# Fitting an antibody Fv to a cofactor biosynthesis domain

Target sequence: MKIAVPVTEDKRETEVTEFGRAPFFAIIEENNVRFVKNPGSEASSGAGVKASQFIINEGVEKVILKKPAGPHASSALEQAGIKVEIREGLKTLNEIF

Starting Fv: VH: EVQLVQSGAEVKKPGSSVKVSCKASGGTSGIYANSWVRQAPGQGLEWMGGIVAPLGRANYAQKFQGRVTITADESTSTAYMELSSLRSEDTAVYYCARVVFTDDTIEFSWGQGTLVTVSS VL: NFMLTQPHSVSESPGKTVTISCTRSSGDIRNGYVYWYQQRPGSAPTTVIYRDNERPSGVPDRFSGSIDSSSNSASLTISGLKTEDEADYYCQSFDGDNKEWVFGGGTKLTVL

In silico complex, binder last:
């Protein structure tokens, strides 16, 4: 299963942040983690939709968020068949393992 | 705003297949999802499956897995649903629905419906 | 898989407020966002609520959606009821585990 997590830095000790304008996504496959820049982070508008399009194009199957994405991003992810899991209180990427 | 126009009504025999089209007038820019929903006479709505374009990623309801195929043709802004091994309980109106995502907007559209009648 | 249960019918007078419930049978209602659809007799459905409580452009603000975690349900509320609101209403939620959408059974709203 390919999982995406919005994060502040491209390192394993990173904090989790909000979906649309996160600087990076951590992409998790079988306990392997890679970091990719989020094209939504620098968008003048529509950051959540741009982030969703990126996640869809990456073949992600699930996203883990500390709080819900905006209404358009949430709908885009679900319409693409991506499971959205909300973990209230989530602080760091290491908490997901 | 997107208008969805579906292909015309069809009468089919049991065991055959039907392919329904759903064309977006004026085209569609950006990413979009097309869903197929059916409604048997006097019954509620039932989701069959959907596809995200331009990626071509399709998902199907378990009930229809193996009998339904959903595709999209980006050059014509048209989605298709093909249902095989038809039986009388497949008699229904088949709707397409589209959600279009752009930078700042989300837009919902429904087609007019296509009646498929399966009878011997 | 889960089911979404709606009342079979509701009725109310013009100008009043009606609430249509949508109860999830298993798993938390918050695990998938809720959508609401209106279908007038002989017509295609239209989307009136997405992501629990958001309205598409052109939907009057007298339509609202809400979630009640304690009863594991969603609600569609229509205030200032008009005769044109007489329709069938369906809730829908995404099942992320099975990657499929689930419709409620539908509610017939009669405006008397």
């Amino acid at each position: 299963m390919k999982i995406a997590v919005p994060v502040t830095e491209d390192k394993r000790e990173t904090e989790v942040t909000e979906f649309g304008r996160a600087p990076f996504f951590a992409i998790i496959e079988e306990n392997n983690v890679r970091f990719v820049k989020n094209p939504g982070s620098e968008a003048s508008s529509g950051a959540g939709v741009k982030a969703s399009q990126f996640i869809i194009n990456e073949g992600v199957e699930k996203v883990i968020l500390k709080k819900p994405a905006g209404p358009h991003a949430s709908s885009a992810l679900e319409q693409a068949g991506i499971k959205v899991e909300i973990r209230e209180g989530l602080k760091t990427l290491n908490e997901i393992f | 705003e997107v208008q969805l126009v579906q292909s015309g009504a069809e009468v089919k025999k049991p065991g055959s297949s039907v392919k329904v089209s759903c064309k977006a007038s004026g085209g569609t820019s950006g990413i979009y999802a097309n869903s197929w929903v059916r409604q048997a006479p006097g019954q509620g709505l039932e989701w069959m499956g959907g596809i995200v374009a331009p990626l071509g990623r399709a998902n199907y309801a378990q009930k229809f897995q193996g009998r339904v195929t959903i595709t999209a043709d980006e050059s014509t802004s048209t989605a298709y649903m093909e249902l095989s091994s038809l039986r009388s309980e497949d008699t229904a109106v088949y709707y397409c629905a589209r959600v279009v995502f752009t930078d700042d907007t989300i837009e919902f559209s429904w087609g007019q419906g296509t009646l498929v009648t399966v009878s011997s | 898989n889960f089911m979404l249960t709606q009342p079979h019918s509701v009725s109310e007078s013009p100008g009043k407020t009606v609430t249509i419930s949508c109860t999830r049978s298993s798993g938390d209602i918050r695990n998938g966002y809720v959508y609401w659809y209106q279908q007038r007799p002989g017509s295609a459905p239209t989307t009136v609520i997405y992501r629990d409580n958001e309205r598409p452009s052109g939907v009057p603000d007298r339509f609202s959606g809400s979630i009640d975690s304690s009863s594991n349900s969603a609600s569609l509320t229509i205030s200032g009821l008009k005769t044109e609101d007489e329709a069938d209403y369906y809730c829908q939620s995404f099942d992320g585990d099975n990657k499929e959408w689930v419709f409620g059974g539908g509610t017939k709203l009669t405006v008397l």

The target is a dinitrogenase iron-molybdenum cofactor biosynthesis domain-containing protein from Desulfurobacteriaceae. The site spans two helical stretches, V49 to N57 and P71 to A80, bordered by S45, G46, E61, G81 and K83. It mixes small nonpolar side chains with polar and charged ones. VH reaches both helices, while VL lies mainly along the second.

Binder residues always carry VH or VL, and residues without a prefix belong to the target. Numbering runs sequentially along each chain rather than following an antibody scheme. All structures and binding outcomes here are computed estimates, and none has been measured.

## Round 1

The binder bearing VH N59→R / VL G32→H / VL E54→D is predicted to engage the target far less tightly than the starting design. Originally, VH N59 grazes A80 and G81, VL G32 grazes E78, and VL E54 rests on P71. The variant cannot be placed reliably, so crowding by the larger arginine and histidine is only a possibility. The starting Fv remains the working design.

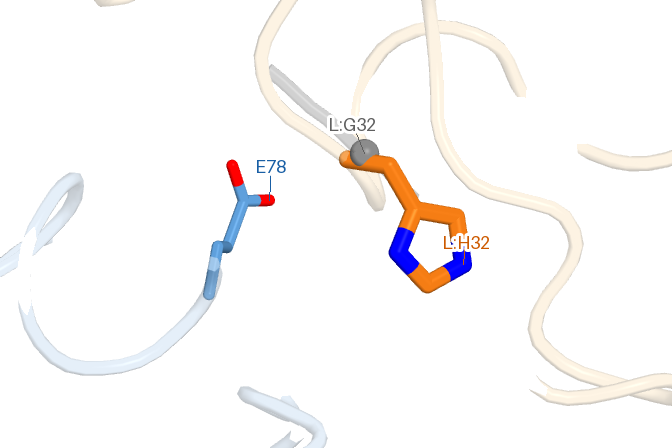
VL G32→H near target E78, with the variant laid onto the earlier pose; the old side chain is gray, the new one orange and target residues blue. Here and below, any dashes link polar atoms that lie close in one sampled model; the discussion ignores those that don't recur across predictions.

## Round 2

With VH V52→M / VH D103→S / VL K99→Y, the modelled hold on the target is looser. Methionine reaches I56 as well as A80, and tyrosine lies against G81. However, the salt bridges to K50 and E61 disappear, along with hydrogen bonds from the VH D103 backbone to G46 and from VL Y35 to S75. The added packing apparently does not cover these losses, and the changes are dropped.

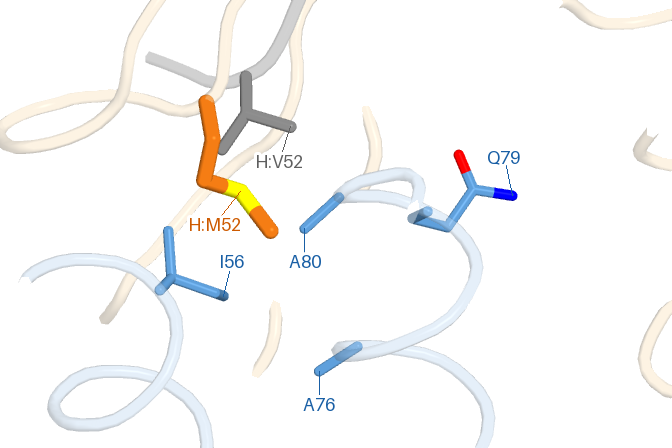
VH V52→M with target I56, A76, Q79 and A80.

## Round 3

The VH F101→Y / VL G96→F variant is predicted to be a far worse binder than the working design. VH F101 normally lies across S75, A76 and Q79, while VL G96 just reaches K83. An added hydroxyl or a ring in place of glycine could disturb this fit, but no dependable pose emerges to show how. Neither is kept.

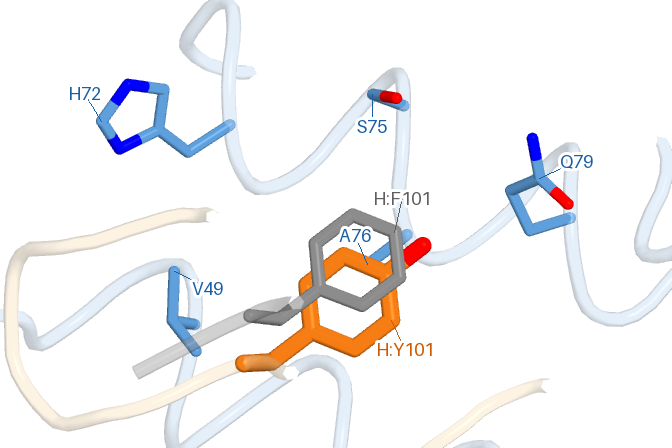
VH F101→Y with target V49, H72, S75, A76 and Q79.

## Round 4

When VH D104→N / VH I106→L / VL K99→I enter the binder, predicted affinity holds. Asparagine trades a hydrogen bond to S45 for a backbone hydrogen bond to H72, and leucine touches S75 in addition to H72. Isoleucine gives up the E61 salt bridge and settles against G81, suggesting that this charge pair is replaceable. The working design stands.

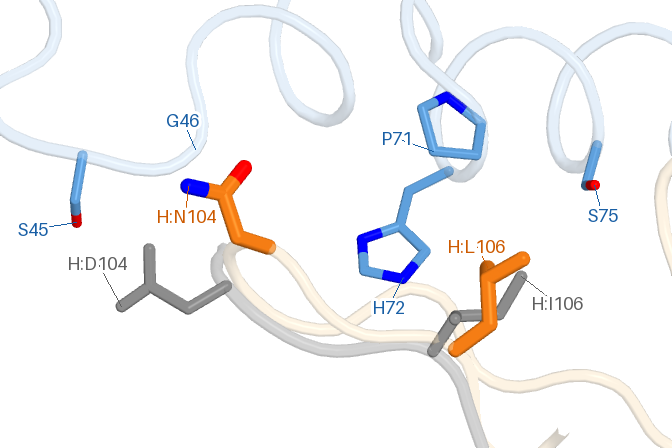
VH D104→N / VH I106→L with target S45, G46, P71, H72 and S75.

## Round 5

The computed outcome of VL Y50→F / VL D97→S is a loss of binding. Phenylalanine still covers P71 and H72 but lacks the hydroxyl that bonds to H72. Serine cannot replace the salt bridge to K83. Either polar interaction may account for the loss, and both original residues stay.

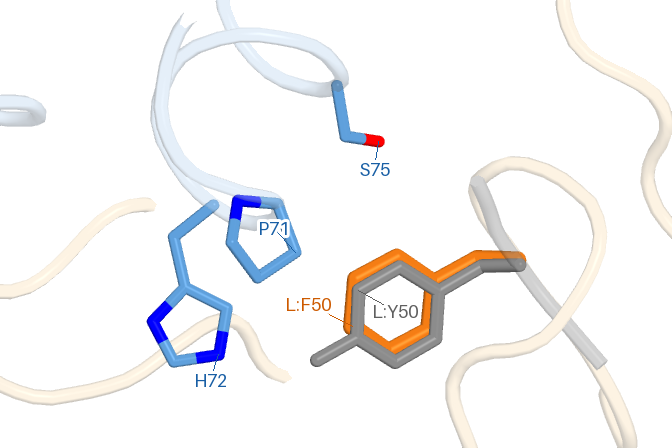
VL Y50→F with target P71, H72 and S75.

## Round 6

Variant VL Y35→S / VL Y50→L / VL E54→Y is predicted to be affinity-lowering. It removes the tyrosines that hydrogen-bond to S75 and H72, and puts a bulky ring at a position facing P71. Its placement is uncertain, so the new contacts cannot be read. The changes are set aside.

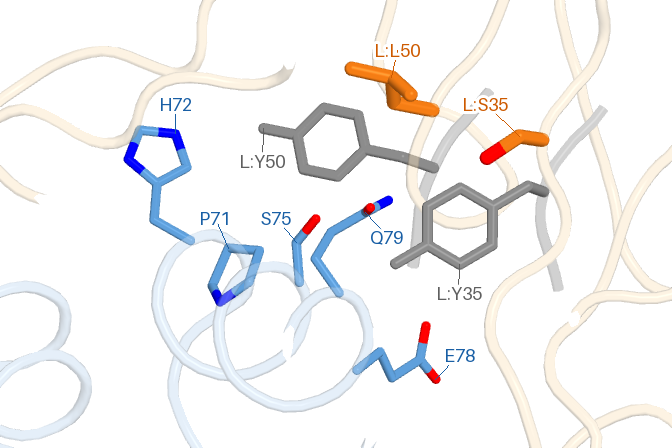
VL Y50→L / VL Y35→S with target P71, H72, S75, E78 and Q79.

## Round 7

The binder bearing VH V52→N / VH F101→Q is expected to engage the target about as tightly as the working design, which is retained. Where valine touches A80, asparagine instead bonds to the A76 backbone and leans on Q79. Glutamine only skims the helix that phenylalanine covers. The Fv adopts a different pose, so the tie says little about whether the original arrangement can spare the ring.

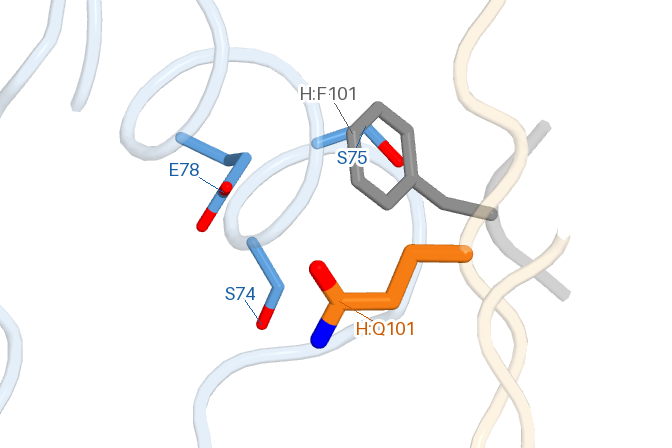
VH F101→Q with target S74, S75 and E78, the old binder laid onto the new pose.

## Round 8

With VH F101→L / VL Y35→L, the predicted hold is far looser. Both original residues meet S75, the phenylalanine by packing and the tyrosine by a hydrogen bond. Leucine offers neither a flat ring nor a hydroxyl, a plausible cause, although the variant has no trustworthy pose to support it. Both changes are discarded.

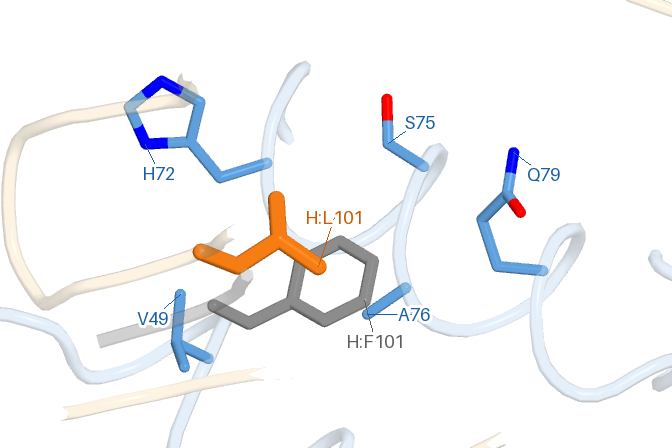
VH F101→L with target V49, H72, S75, A76 and Q79.

## Round 9

The VH I31→V / VH I106→N / VL F94→Y variant is modelled as a much worse binder and is not kept. It shortens the side chain against Q53 and I56, makes the one against H72 polar, and adds a hydroxyl near E78 and G81. Nonpolar packing may suffer, but the complex is too uncertain to locate the damage.

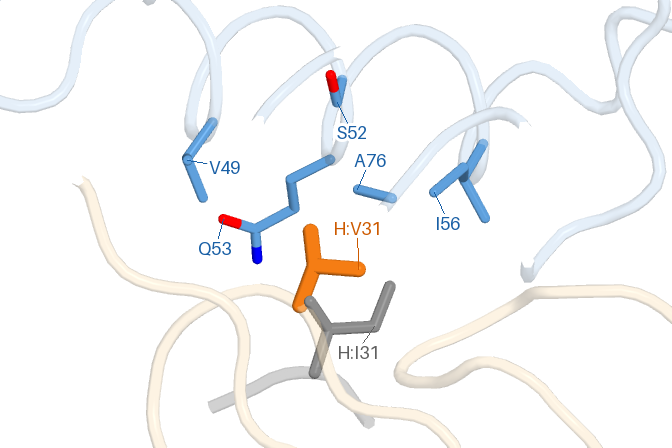
VH I31→V with target V49, S52, Q53, I56 and A76.

## Round 10

When VH F101→W / VL F94→L are introduced, predicted affinity falls. Tryptophan keeps the old contacts, reaches V49 and H72, and bonds to the H72 backbone. Leucine keeps E78 but loses G81, and the salt bridge from VL K99 to E61 opens. The losses on VL may outweigh the gains, or the larger ring may fit with strain. The working design is unchanged.

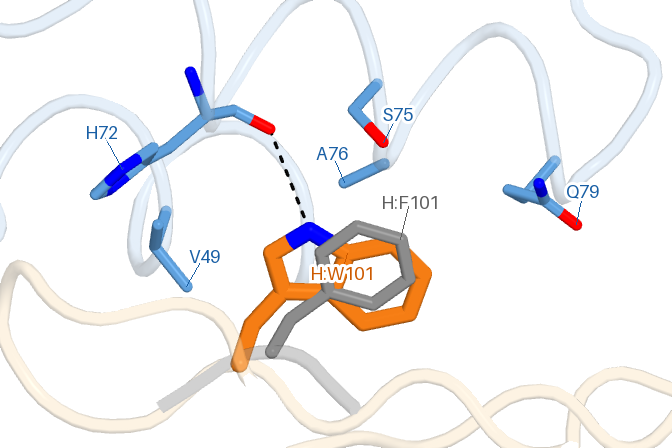
VH F101→W with target V49, H72, S75, A76 and Q79.

## Round 11

The expected outcome of VH T102→S / VH D103→E is no real change in binding. Serine, like threonine, hardly meets V49. Glutamate here loses the G46 backbone bond and the K50 salt bridge at little apparent cost, suggesting that this edge of the interface is forgiving. The pair is not adopted.

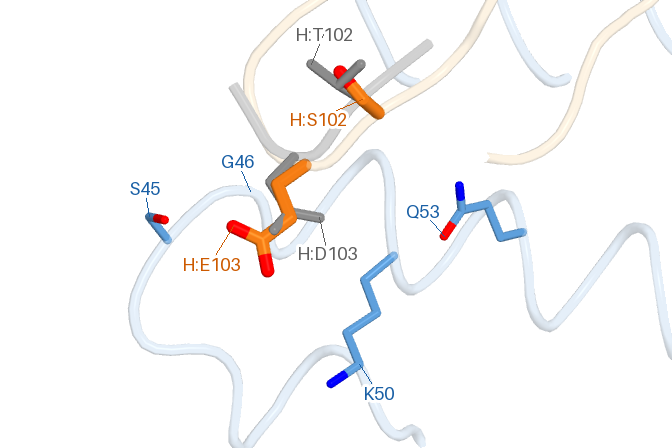
VH D103→E / VH T102→S with target S45, G46, K50 and Q53.

## Round 12

Variant VH I31→F / VH L55→N / VH R57→K is predicted to be strongly affinity-enhancing and becomes the working design. Phenylalanine keeps Q53 and I56 and extends to V49 and A76, spanning both helices. Asparagine gives up leucine's packing against I56 and N57, while lysine loses arginine's faint contact with G59 and V60. Elsewhere, VH D103 gains a hydrogen bond to S45, and VH V99 and VH F101 leave Q79. Burial of nonpolar surface by the new ring is the likeliest explanation, although no variant isolates it.

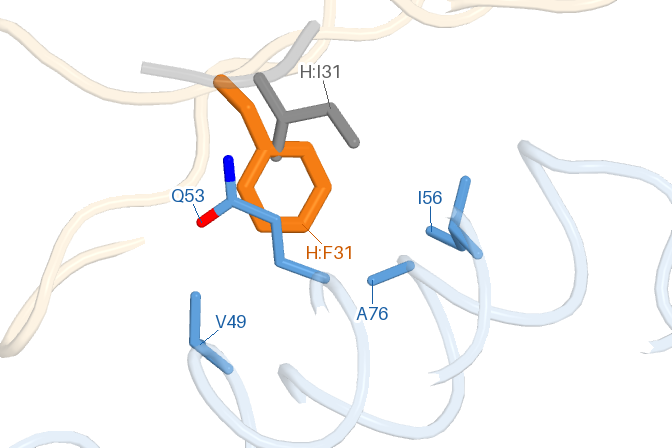
VH I31→F with target V49, Q53, I56 and A76.

## Round 13

The binder bearing VH F101→Y / VL F94→L is predicted to engage the target less tightly than the new working design. Tyrosine adds V49 packing and hydrogen bonds to S75 and the A76 backbone, while leucine preserves contact with E78 and G81. VL Y35, however, loses its bond to S75, so the new hydroxyl may be displacing an existing partner. Neither change is carried forward.

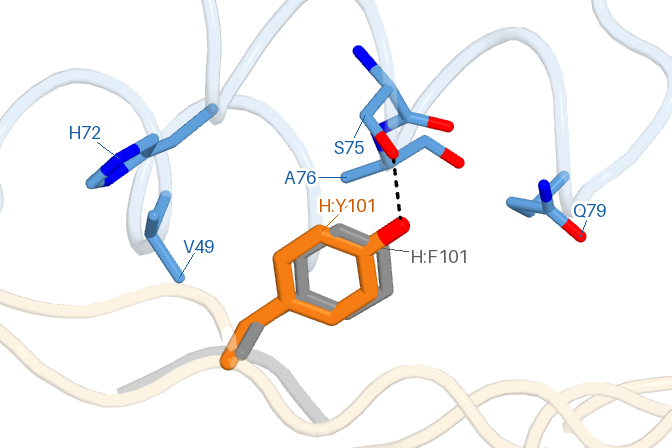
VH F101→Y with target V49, H72, S75, A76 and Q79.

## Round 14

With VH D103→E / VL Y33→G, the computed hold is tighter, and both changes join the working design. Glutamate keeps the S45 hydrogen bond and K50 salt bridge, and its longer chain also lies along K50. Glycine surrenders tyrosine's contacts with S74 and most of those with E78. VL R51 now meets E78, although it loses its bond to the A69 backbone. VH N59 bonds to the A80 backbone, and VH F101 regains Q79. Removing the ring may let the arginine pair with E78, but the two contributions cannot be separated.

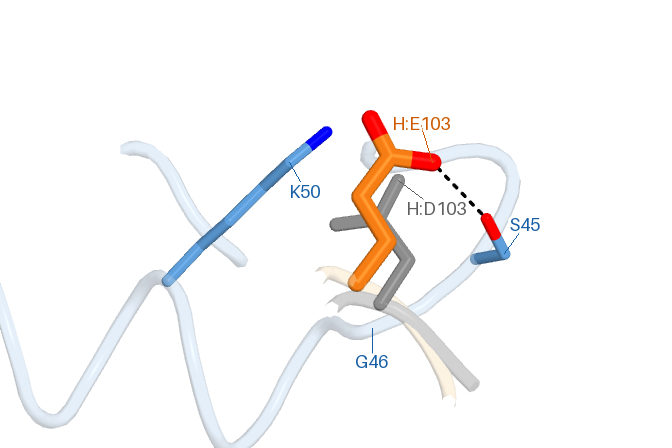
VH D103→E with target S45, G46 and K50.

## Round 15

The VH P54→I / VL G96→F / VL N98→T variant is expected to be a worse binder and is dropped. Isoleucine gains I56, phenylalanine spreads over E78, I82, K83 and V84, and threonine, like asparagine, makes no lasting contact. VH F101 loses Q79, but the contacts hardly explain the decline. Replacing proline and glycine may upset the preferred loop shapes.

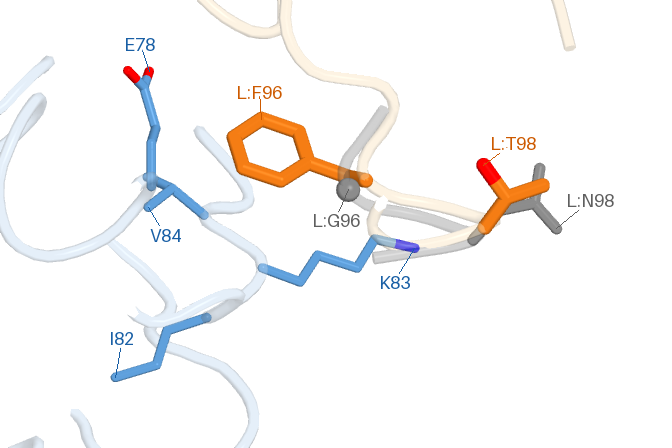
VL G96→F / VL N98→T with target E78, I82, K83 and V84.

## Round 16

When VH E103→Y / VH D104→H go into the binder, modelled affinity stays level. Tyrosine keeps the packing against K50 without the salt bridge or the S45 hydrogen bond. Histidine, like aspartate, only brushes S45 and H72. Negative charge thus seems optional on this part of the loop. The working design stays as it is.

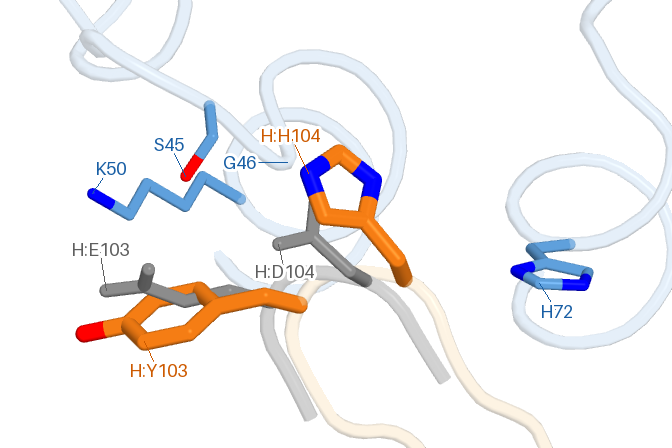
VH E103→Y / VH D104→H with target S45, G46, K50 and H72.

## Round 17

The predicted outcome of VH K57→P / VH N59→L / VL W101→L is essentially unchanged binding. The new VH residues both rest on A80, and the leucine also reaches G81, replacing a hydrogen bond to the target backbone. The VL leucine loses most of tryptophan's contact with E78 and Q79, and VH F101 also leaves Q79. Gains and losses may cancel, and the changes are not taken up.

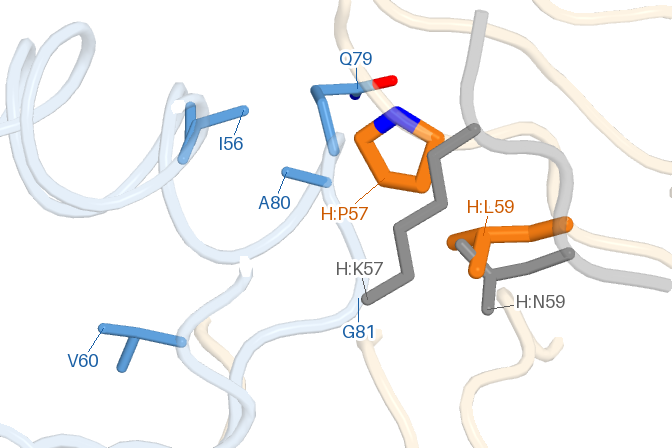
VH N59→L / VH K57→P with target I56, V60, Q79, A80 and G81.

## Round 18

Variant VL G33→P / VL R51→E is computed to be affinity-preserving. Glutamate replaces the E78 salt bridge with a close like charge, and VL Y35 loses its bond to E78. In apparent compensation, the glutamate bonds to the S75 backbone, proline sits against E78, and VH V52 reaches Q79. The working design is retained.

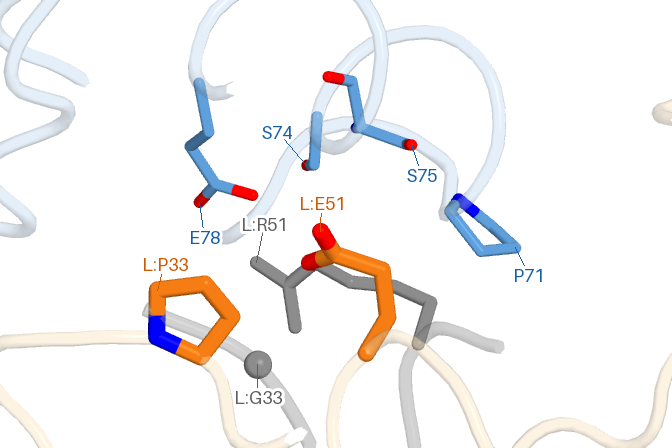
VL R51→E / VL G33→P with target P71, S74, S75 and E78.

## The resulting design and what the target favors

The best design comes from round 14 and carries VH I31→F / VH L55→N / VH R57→K / VH D103→E / VL Y33→G. It is predicted to bind far better than the starting Fv, and its interface is modelled with confidence.

Final Fv: VH: EVQLVQSGAEVKKPGSSVKVSCKASGGTSGFYANSWVRQAPGQGLEWMGGIVAPNGKANYAQKFQGRVTITADESTSTAYMELSSLRSEDTAVYYCARVVFTEDTIEFSWGQGTLVTVSS VL: NFMLTQPHSVSESPGKTVTISCTRSSGDIRNGGVYWYQQRPGSAPTTVIYRDNERPSGVPDRFSGSIDSSSNSASLTISGLKTEDEADYYCQSFDGDNKEWVFGGGTKLTVL

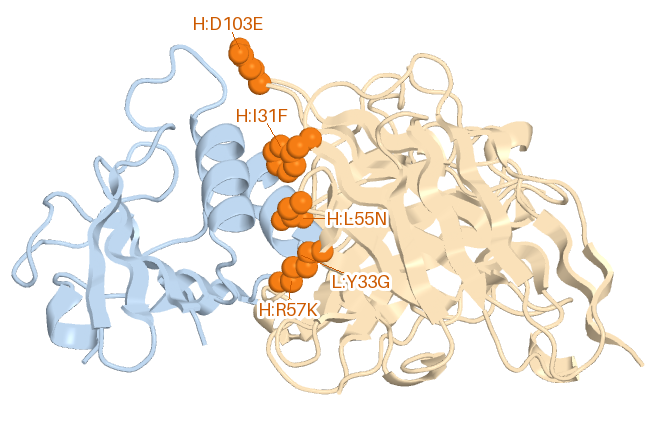
The whole final complex, with the target pale blue, the binder pale orange and side chains that differ from the start as orange spheres.

The predictions favor aromatic packing on the helices: VH F31 across V49, Q53, I56 and A76, VH F101 on S75, A76 and Q79, and VL F94 against E78 and the adjoining G81. Around these rings they favor polar partners, namely the tyrosines VL Y35 for S75 and E78 and VL Y50 for H72, and the acidic VL D97 for K83. The best design also pairs a small residue at VL 33 with a side chain at VH 103 long enough to lie along K50. Charge appears less important at VH 103, VH 104, VL 51 and VL 99.

Because every variant combines changes, preferences at single positions remain inferences. Within that limit, the predictions argue against removing VL Y35 or VL Y50, replacing VL F94, putting a large ring at VL 96, or exchanging VH F101 for leucine, tyrosine or tryptophan. They tend to favor added contact where it leaves the neighboring hydrogen bonds to S75 and H72 intact, and even then a larger footprint does not assure a gain.